The target was a plasmid stabilization protein from Betaproteobacteria: MSQQLCRVEYALDAREDLIRLSMFHQDNLELANHILFVISDGIDLLKKHPLVGRQLPNGLRELVISHGSTGYLARYQYDELANLVLVLAIKHQREVDYH

The starting binder was an antibody Fv, a pair of variable domains: VH: QVQLQQSGADLVRPGASVKLSCTASGFTSKSYLIHWVKQRPEQGLEWIGRINLKSGKTKYAPKFQDKATLTADTSSNTAYLQLSSLTSEDTAVYYCGRMDAGGSWGQGTTLTVSS VL: DIVMTQSQKLMSTSVGDRVSITCKASQIISQYLAWYQQKPGQSPKPLIYLAKFRYTGVPDRFTGSGSGTDFTLTINNVQSDDLADYFCLQLSSPPYTFGAGTKLELK

This is the structural model for those sequences.
Amino acid sequence: MSQQLCRVEYALDAREDLIRLSMFHQDNLELANHILFVISDGIDLLKKHPLVGRQLPNGLRELVISHGSTGYLARYQYDELANLVLVLAIKHQREVDYH
Amino acid sequence: QVQLQQSGADLVRPGASVKLSCTASGFTSKSYLIHWVKQRPEQGLEWIGRINLKSGKTKYAPKFQDKATLTADTSSNTAYLQLSSLTSEDTAVYYCGRMDAGGSWGQGTTLTVSS
Amino acid sequence: DIVMTQSQKLMSTSVGDRVSITCKASQIISQYLAWYQQKPGQSPKPLIYLAKFRYTGVPDRFTGSGSGTDFTLTINNVQSDDLADYFCLQLSSPPYTFGAGTKLELK
């Protein structure tokens, strides 16, 4: 079998989470874009290592993305048959809930 | 979703000033940065600057620092682009827009500077 | 100023083809690049931000890739509605700068 990278896709709610997280820096476009880049770069790890996130109930997984003294959490699922990671939610680690 | 509505086309004489408007509307204003862009067929798209609608803080491209003045009216969510000492080189379509992950552009305002 | 170069000024294609439009930055901009589509008489429409994320409503046949200085917008299964000008924008540092554009037309 050829080894192929997983496809990584973002669900609508996860895309909205990226927008929400970028808006914490309303008057600093460069910082907002950097935060999104950090998150995107961390999630790209799942292309090679879709099972690296800690296991959660209902077949979900959670990835920790560190950034200095803080970080982000990404909740995702991996569909082995499709070789597809679907990112479902993203939050700052200090937020209470994904919602 | 934020929508941007720009003022209508304008025809002005050289040497005059003009003030173009861009009004943001939508249920959530989570980004306050409004960017302005000039488009001419042979020179393409040029970034003029940006303004924070809430604070009024601005940043300009050096090329436009002596030509453009960005202001805002927070009560009406309106950004303004004032162009001074108009010449034929200022004839263009001017867009306002958001350049973040939720970004959108206004419909554009055509400015014609003619003697 | 960061110069954004789109070396392909005009590309001819057929419906159903796969096309790739390139954009090169004069210095490293990481992934701080957006792609826009513009049709005659219309305002630019956002397609891609941060080199790879599709804006809401953009079909998944549009994909963005690249980092650093070399970036690509790929359109799979080109439709007649995709015939337009395409340009990139760097958002790494002010002044933000645009590529000159690539026109996609029907062969």
């Amino acid at each position: 079998m050829s080894q192929q990278l997983c496809r990584v896709e973002y669900a609508l709610d996860a895309r909205e989470d990226l927008i929400r997280l970028s808006m914490f820096h309303q008057d600093n476009l460069e910082l907002a874009n950097h935060i999104l880049f950090v998150i995107s770069d961390g999630i790209d790890l799942l292309k090679k290592h879709p099972l690296v996130g800690r296991q959660l109930p209902n077949g979900l997984r959670e990835l920790v993305i560190s950034h200095g003294s803080t970080g982000y959490l990404a909740r995702y699922q991996y569909d082995e048959l499709a070789n597809l990671v679907l990112v479902l939610a993203i939050k700052h680690q200090r937020e209470v809930d994904y919602h | 979703q934020v929508q941007l509505q720009q003022s209508g086309a304008d025809l002005v004489r050289p040497g005059a000033s003009v003030k173009l408007s861009c009004t943001a509307s939508g249920f959530t204003s989570k980004s306050y940065l409004i960017h302005w862009v000039k488009q001419r067929p042979e020179q393409g798209l040029e970034w003029i600057g940006r303004i924070n609608l809430k604070s009024g803080k601005t940043k300009y491209a050096p090329k436009f620092q002596d030509k453009a003045t960005l202001t805002a009216d927070t009560s009406s969510n309106t950004a303004y682009l004032q162009l001074s000492s108009l010449t034929s080189e200022d004839t263009a379509v001017y867009y306002c827009g958001r350049m973040d992950a939720g970004g959108s552009w206004g419909q554009g305002t055509t400015l014609t500077v003619s003697s | 100023d960061i110069v954004m170069t789109q070396s392909q000024k005009l590309m001819s294609t057929s419906v159903g083809d796969r096309v790739s439009i390139t954009c090169k930055a004069s210095q490293i901009i990481s992934q701080y690049l957006a792609w826009y589509q513009q049709k005659p008489g219309q305002s630019p429409k956002p397609l891609i931000y941060l080199a790879k994320f599709r804006y809401t409503g953009v079909p998944d046949r549009f994909t963005g890739s690249g980092s650093g200085t070399d970036f690509t917008l790929t359109i799979n299964n080109v439709q007649s509605d995709d015939l337009a000008d395409y340009f990139c924008l760097q958002l790494s540092s002010p002044p933000y700068t645009f590529g000159a554009g690539t026109k996609l037309e029907l062969k």

The site was mostly helical. It offered hydrophobic side chains such as Leu18, Ile19, Met23, Leu29, Leu36 and Phe37, along with the acidic Glu30 and Asp44, a polar loop from Gln26 to Asn28, and Tyr10 on a strand. Residues are numbered sequentially along each chain, and those without a heavy-chain or light-chain label belong to the target.

At the start, the heavy chain lay against Met23, the polar loop and Leu29, with heavy-chain Arg50 forming a salt bridge to Glu30. The light chain covered the helical stretch from Leu29 to Asp44 and reached across to Tyr10 and Leu18. Every structure and every verdict on binding here came from computation, with no experimental measurement behind it.

The first candidate put leucine in place of heavy-chain Met99, in CDR-H3, and it outperformed the starting design in silico. Both side chains only grazed Leu29, so the contacts did not explain the gain. Leucine is similarly hydrophobic but less flexible, and it may have helped settle the loop. This candidate became the working design.

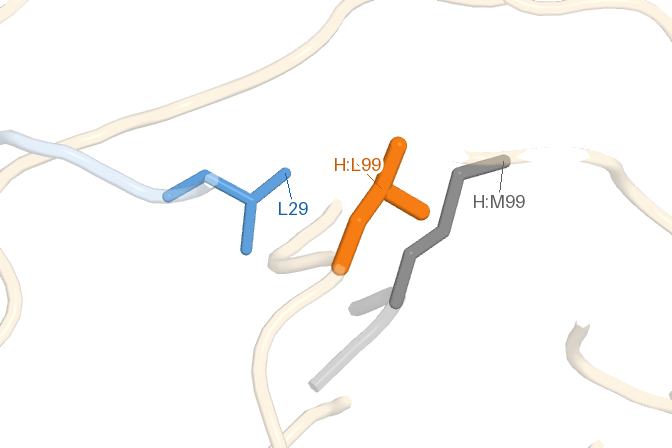
Leucine in place of heavy-chain Met99 near Leu29, with the old side chain gray, the new one orange and the target blue. Only one of the repeated predictions is pictured each time, with dashes for its possible hydrogen bonds; the text follows the consensus of the predictions, so the two can differ.

With phenylalanine in place of heavy-chain Lys30, in CDR-H1, predicted affinity fell. The lysine had rested against Met23. The candidate was modelled in a different pose, with the phenylalanine against Leu60 and Arg75 and a backbone hydrogen bond to His99. These contacts lay outside the original site and apparently did not make up for leaving it. The lysine stayed.

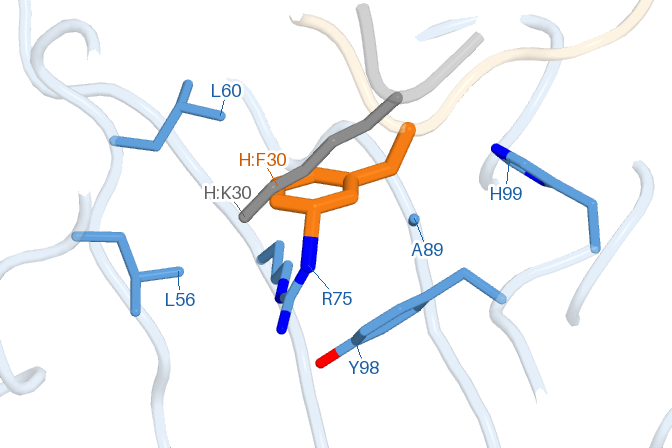
Phenylalanine in place of heavy-chain Lys30, with Leu60, Arg75 and His99, and the old binder laid onto the new pose.

Glutamine in place of heavy-chain Ser31, also in CDR-H1, left predicted affinity about level. The serine had brushed Met23 and Gln26, and the glutamine brushed Gln26 and Asp27. The longer polar side chain seemed to exchange one glancing contact for another, and it was not adopted.

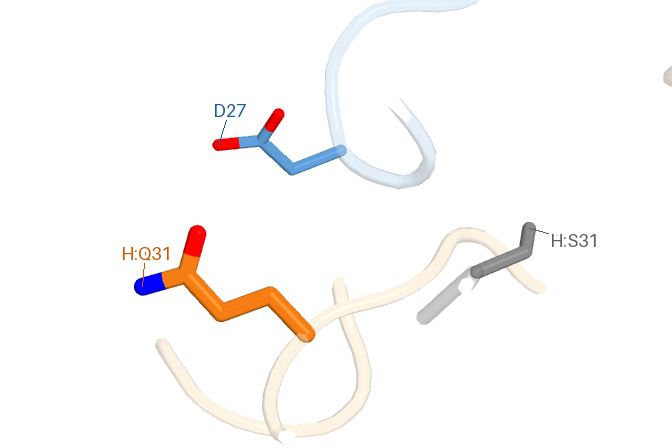
Glutamine in place of heavy-chain Ser31 near Asp27, with the old binder laid onto the new pose.

The next candidate combined leucine in place of heavy-chain Asp100, in CDR-H3, with aspartate in place of light-chain Ser92, in CDR-L3. It underperformed badly in silico. The original aspartate had sat against Met23 and the serine had skimmed Glu30, but the candidate could not be placed reliably on the target. A new negative charge near Glu30 may have been repelled, or CDR-H3 may have needed its aspartate to hold its shape. Neither substitution was tested alone, and both were dropped.

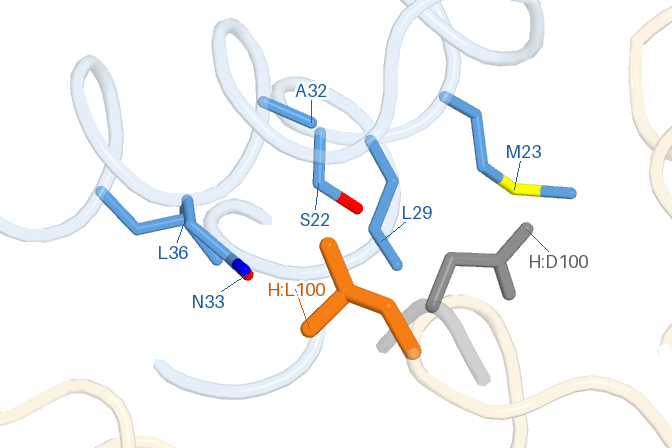
Leucine in place of heavy-chain Asp100, with target residues including Ser22, Met23 and Leu29.

Tryptophan in place of light-chain Leu91, in CDR-L3, sent predicted affinity sharply down. The leucine had made only light contact with Leu29 and Asn33, yet with tryptophan no dependable binding pose emerged. Light contact need not mean spare room, and the large indole ring probably crowded the target or the neighboring antibody loops. The leucine was retained.

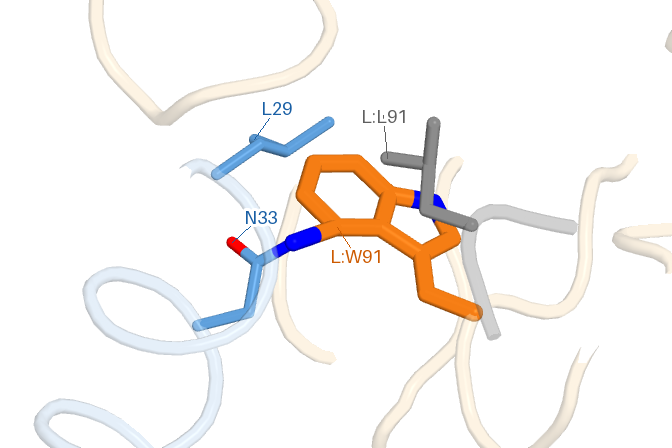
Tryptophan in place of light-chain Leu91, beside Leu29 and Asn33.

When lysine went in place of light-chain Ser30, in CDR-L1, predicted affinity rose. The serine had made no consistent contact with the target, whereas the lysine reached Phe37 and lay against it. Lysine has a long hydrocarbon stem and a positive tip, both of which can suit an aromatic ring, so that added reach plausibly explained the gain. The substitution joined the working design.

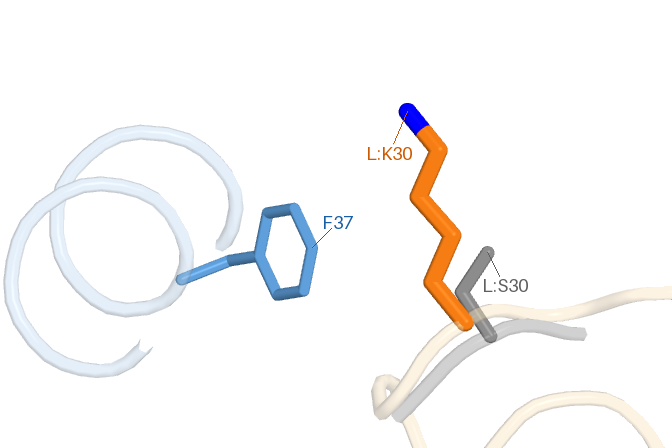
Lysine in place of light-chain Ser30, shown with Phe37.

A candidate with arginine in place of heavy-chain Asn52, in CDR-H2, underperformed the working design by a wide margin in silico. The asparagine had just reached Asp27. Arginine can pair with aspartate, but here the complex had no convincing predicted arrangement. The space beside the target's polar loop may have been too tight for it, and the asparagine stayed.

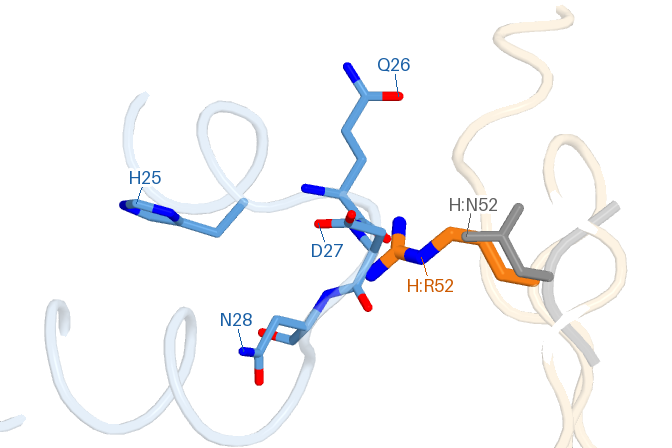
Arginine in place of heavy-chain Asn52, laid onto the earlier design's pose beside His25, Gln26, Asp27 and Asn28.

Leucine in place of heavy-chain Ala101, in CDR-H3, made little difference to predicted affinity. It kept the alanine's contact with Ile19 and added Leu18. Elsewhere, light-chain Tyr49 and light-chain Leu50 gained contact with Asn33, the tyrosine also forming a hydrogen bond. Why the fuller interface brought no benefit was unclear from the contacts, and the working design kept its alanine.

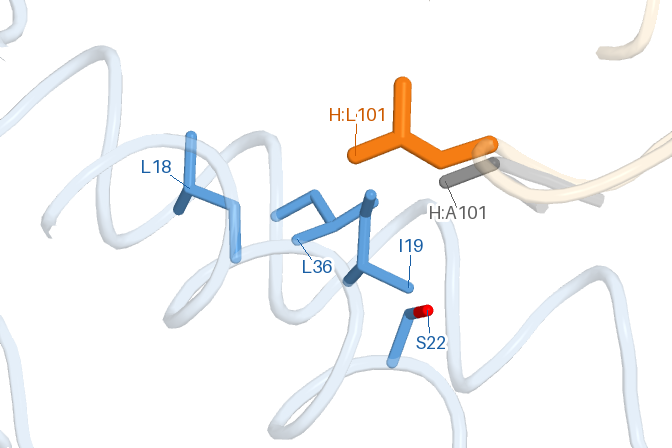
Leucine in place of heavy-chain Ala101, among Leu18, Ile19, Ser22 and Leu36.

With tyrosine in place of light-chain Phe53, in CDR-L2, predicted affinity fell steeply. The phenylalanine had nestled against Tyr10, Leu18 and Ser40, while the tyrosine met Ala82 and Leu84 in a different pose. The two differ only by a hydroxyl group, which suggested that the original spot lacked either the room or a suitable hydrogen-bond partner for it. The substitution was discarded.

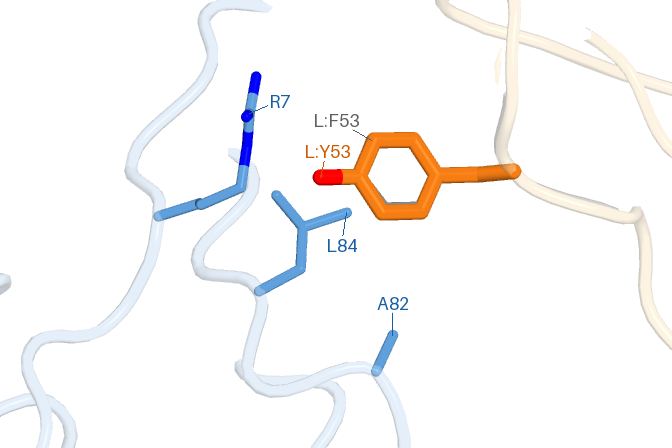
Tyrosine in place of light-chain Phe53, with Arg7, Ala82 and Leu84, and the old binder laid onto the new pose.

Tryptophan in place of heavy-chain Leu33, in CDR-H1, underperformed heavily in silico. The leucine had pressed against both Asp27 and Leu29, but the tryptophan kept only Asp27. The bigger side chain thus lost the hydrophobic partner, perhaps because its rigid ring could not fit where leucine had. It was not carried forward.

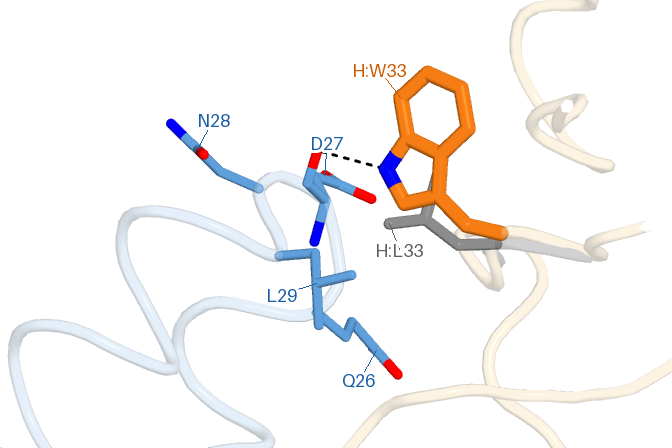
Tryptophan in place of heavy-chain Leu33, alongside Gln26, Asp27, Asn28 and Leu29.

Arginine in place of heavy-chain Tyr32, in the same loop, performed on a par with the working design in silico. Both side chains leaned on Gln26, and heavy-chain Asn52 picked up a hydrogen bond to Asp27. The position did not appear to need an aromatic ring, but arginine offered no clear advantage and was set aside.

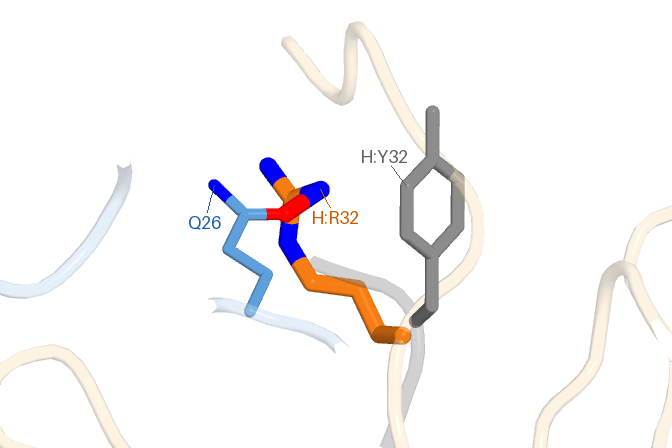
Arginine in place of heavy-chain Tyr32, next to Gln26.

Another candidate paired isoleucine in place of heavy-chain Tyr32 with lysine in place of light-chain Gln31, in CDR-L1, and predicted affinity rose. The isoleucine preserved the contact with Gln26, the lysine preserved the one with Phe37, and heavy-chain Ser29 gained a hydrogen bond to Gln26. The smaller isoleucine may have let CDR-H1 sit closer, and the lysine brought positive charge toward Asp44. Their contributions could not be separated, and both entered the working design.

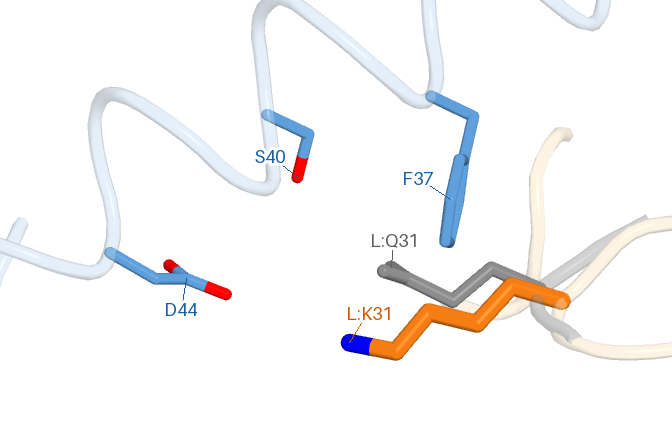
Lysine in place of light-chain Gln31, with Phe37, Ser40 and Asp44.

Arginine in place of light-chain Tyr96, in CDR-L3, caused a large fall in predicted affinity. The tyrosine had done double duty, lying against Leu29 and hydrogen bonding to Glu30. With arginine, no trustworthy pose was found. Its charge could in principle complement Glu30, but it probably could not reproduce the ring's fit against Leu29. The tyrosine remained.

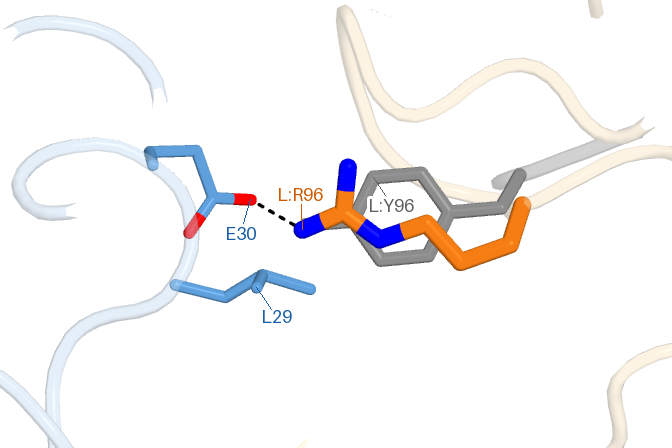
Arginine in place of light-chain Tyr96, shown with Leu29 and Glu30.

Alanine in place of heavy-chain Gly102, in CDR-H3, outperformed the working design in silico. The glycine had grazed Ile19, and the alanine grazed both Ile19 and Met23. The added methyl group may have supplied a little hydrophobic contact, or restrained a backbone that glycine left flexible. This substitution was kept.

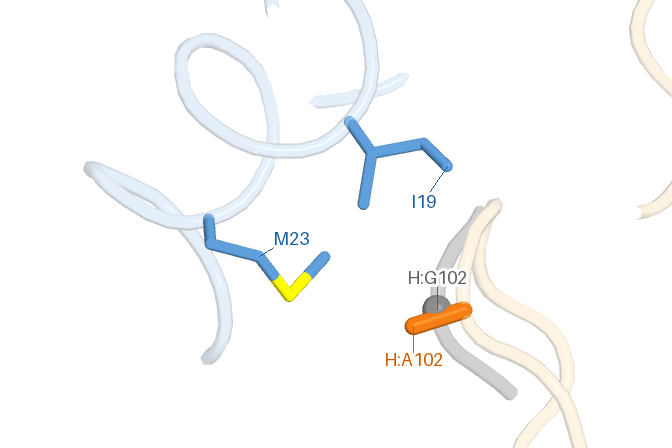
Alanine in place of heavy-chain Gly102, near Ile19 and Met23.

With glutamine in place of light-chain Tyr32, in CDR-L1, predicted affinity dropped. The tyrosine had spanned Asn33, His34 and Phe37 and formed a hydrogen bond to His34. The glutamine touched only Asn33, hydrogen bonding to its backbone. That bond seemingly could not replace the ring's broad coverage of the helix, so the tyrosine stayed.

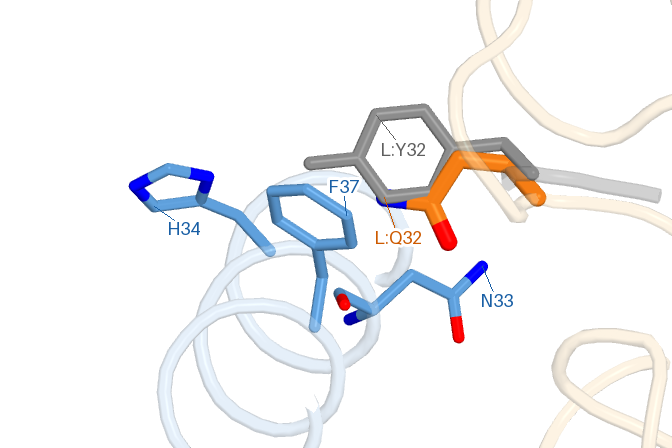
Glutamine in place of light-chain Tyr32, beside Asn33, His34 and Phe37.

The best design overall was the working design as it stood after alanine replaced heavy-chain Gly102: VH: QVQLQQSGADLVRPGASVKLSCTASGFTSKSILIHWVKQRPEQGLEWIGRINLKSGKTKYAPKFQDKATLTADTSSNTAYLQLSSLTSEDTAVYYCGRLDAAGSWGQGTTLTVSS VL: DIVMTQSQKLMSTSVGDRVSITCKASQIIKKYLAWYQQKPGQSPKPLIYLAKFRYTGVPDRFTGSGSGTDFTLTINNVQSDDLADYFCLQLSSPPYTFGAGTKLELK

It carried heavy-chain Ile32, Leu99 and Ala102 together with light-chain Lys30 and Lys31, and it far outperformed the starting design in silico. Its interface was modelled with confidence. Both new lysines lay against Phe37, and light-chain Lys31 also formed a salt bridge to Asp44.

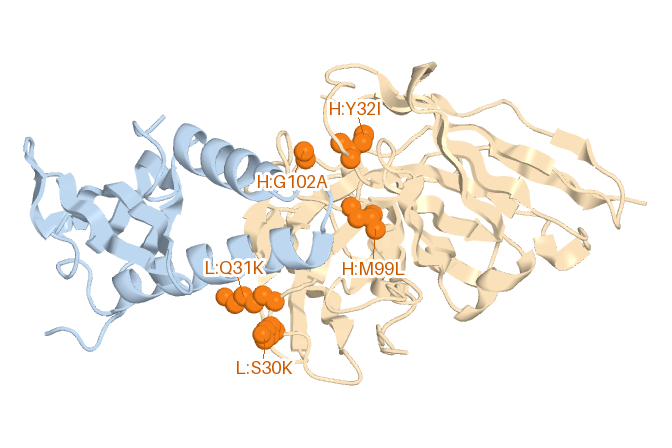
The whole final complex, with the target pale blue, the binder pale orange and the side chains that differ from the start as orange spheres.

Against this target, the predictions favored an interface carried by well-fitted aromatic and aliphatic side chains. These were light-chain Phe53 against Tyr10 and Leu18, light-chain Tyr32 across Asn33, His34 and Phe37, and light-chain Tyr96 and heavy-chain Leu33 at Leu29. The two tyrosines also supplied hydrogen bonds. Salt bridges from heavy-chain Arg50 to Glu30 and from light-chain Lys52 to Asp44 were present at both start and finish, though neither was tested.

Around that core, the predictions favored lysine within reach of Phe37 and modest hydrophobic changes in CDR-H3, while heavy-chain position 32 accepted quite different side chains. They disfavored tryptophan in place of heavy-chain Leu33 or light-chain Leu91, phenylalanine at heavy-chain position 30, a hydroxyl on light-chain Phe53, and the paired changes at heavy-chain Asp100 and light-chain Ser92. They also went against giving up the ring of light-chain Tyr32 or Tyr96, and against arginine at heavy-chain position 52 or light-chain position 96, where fit appeared to matter more than a nearby opposite charge.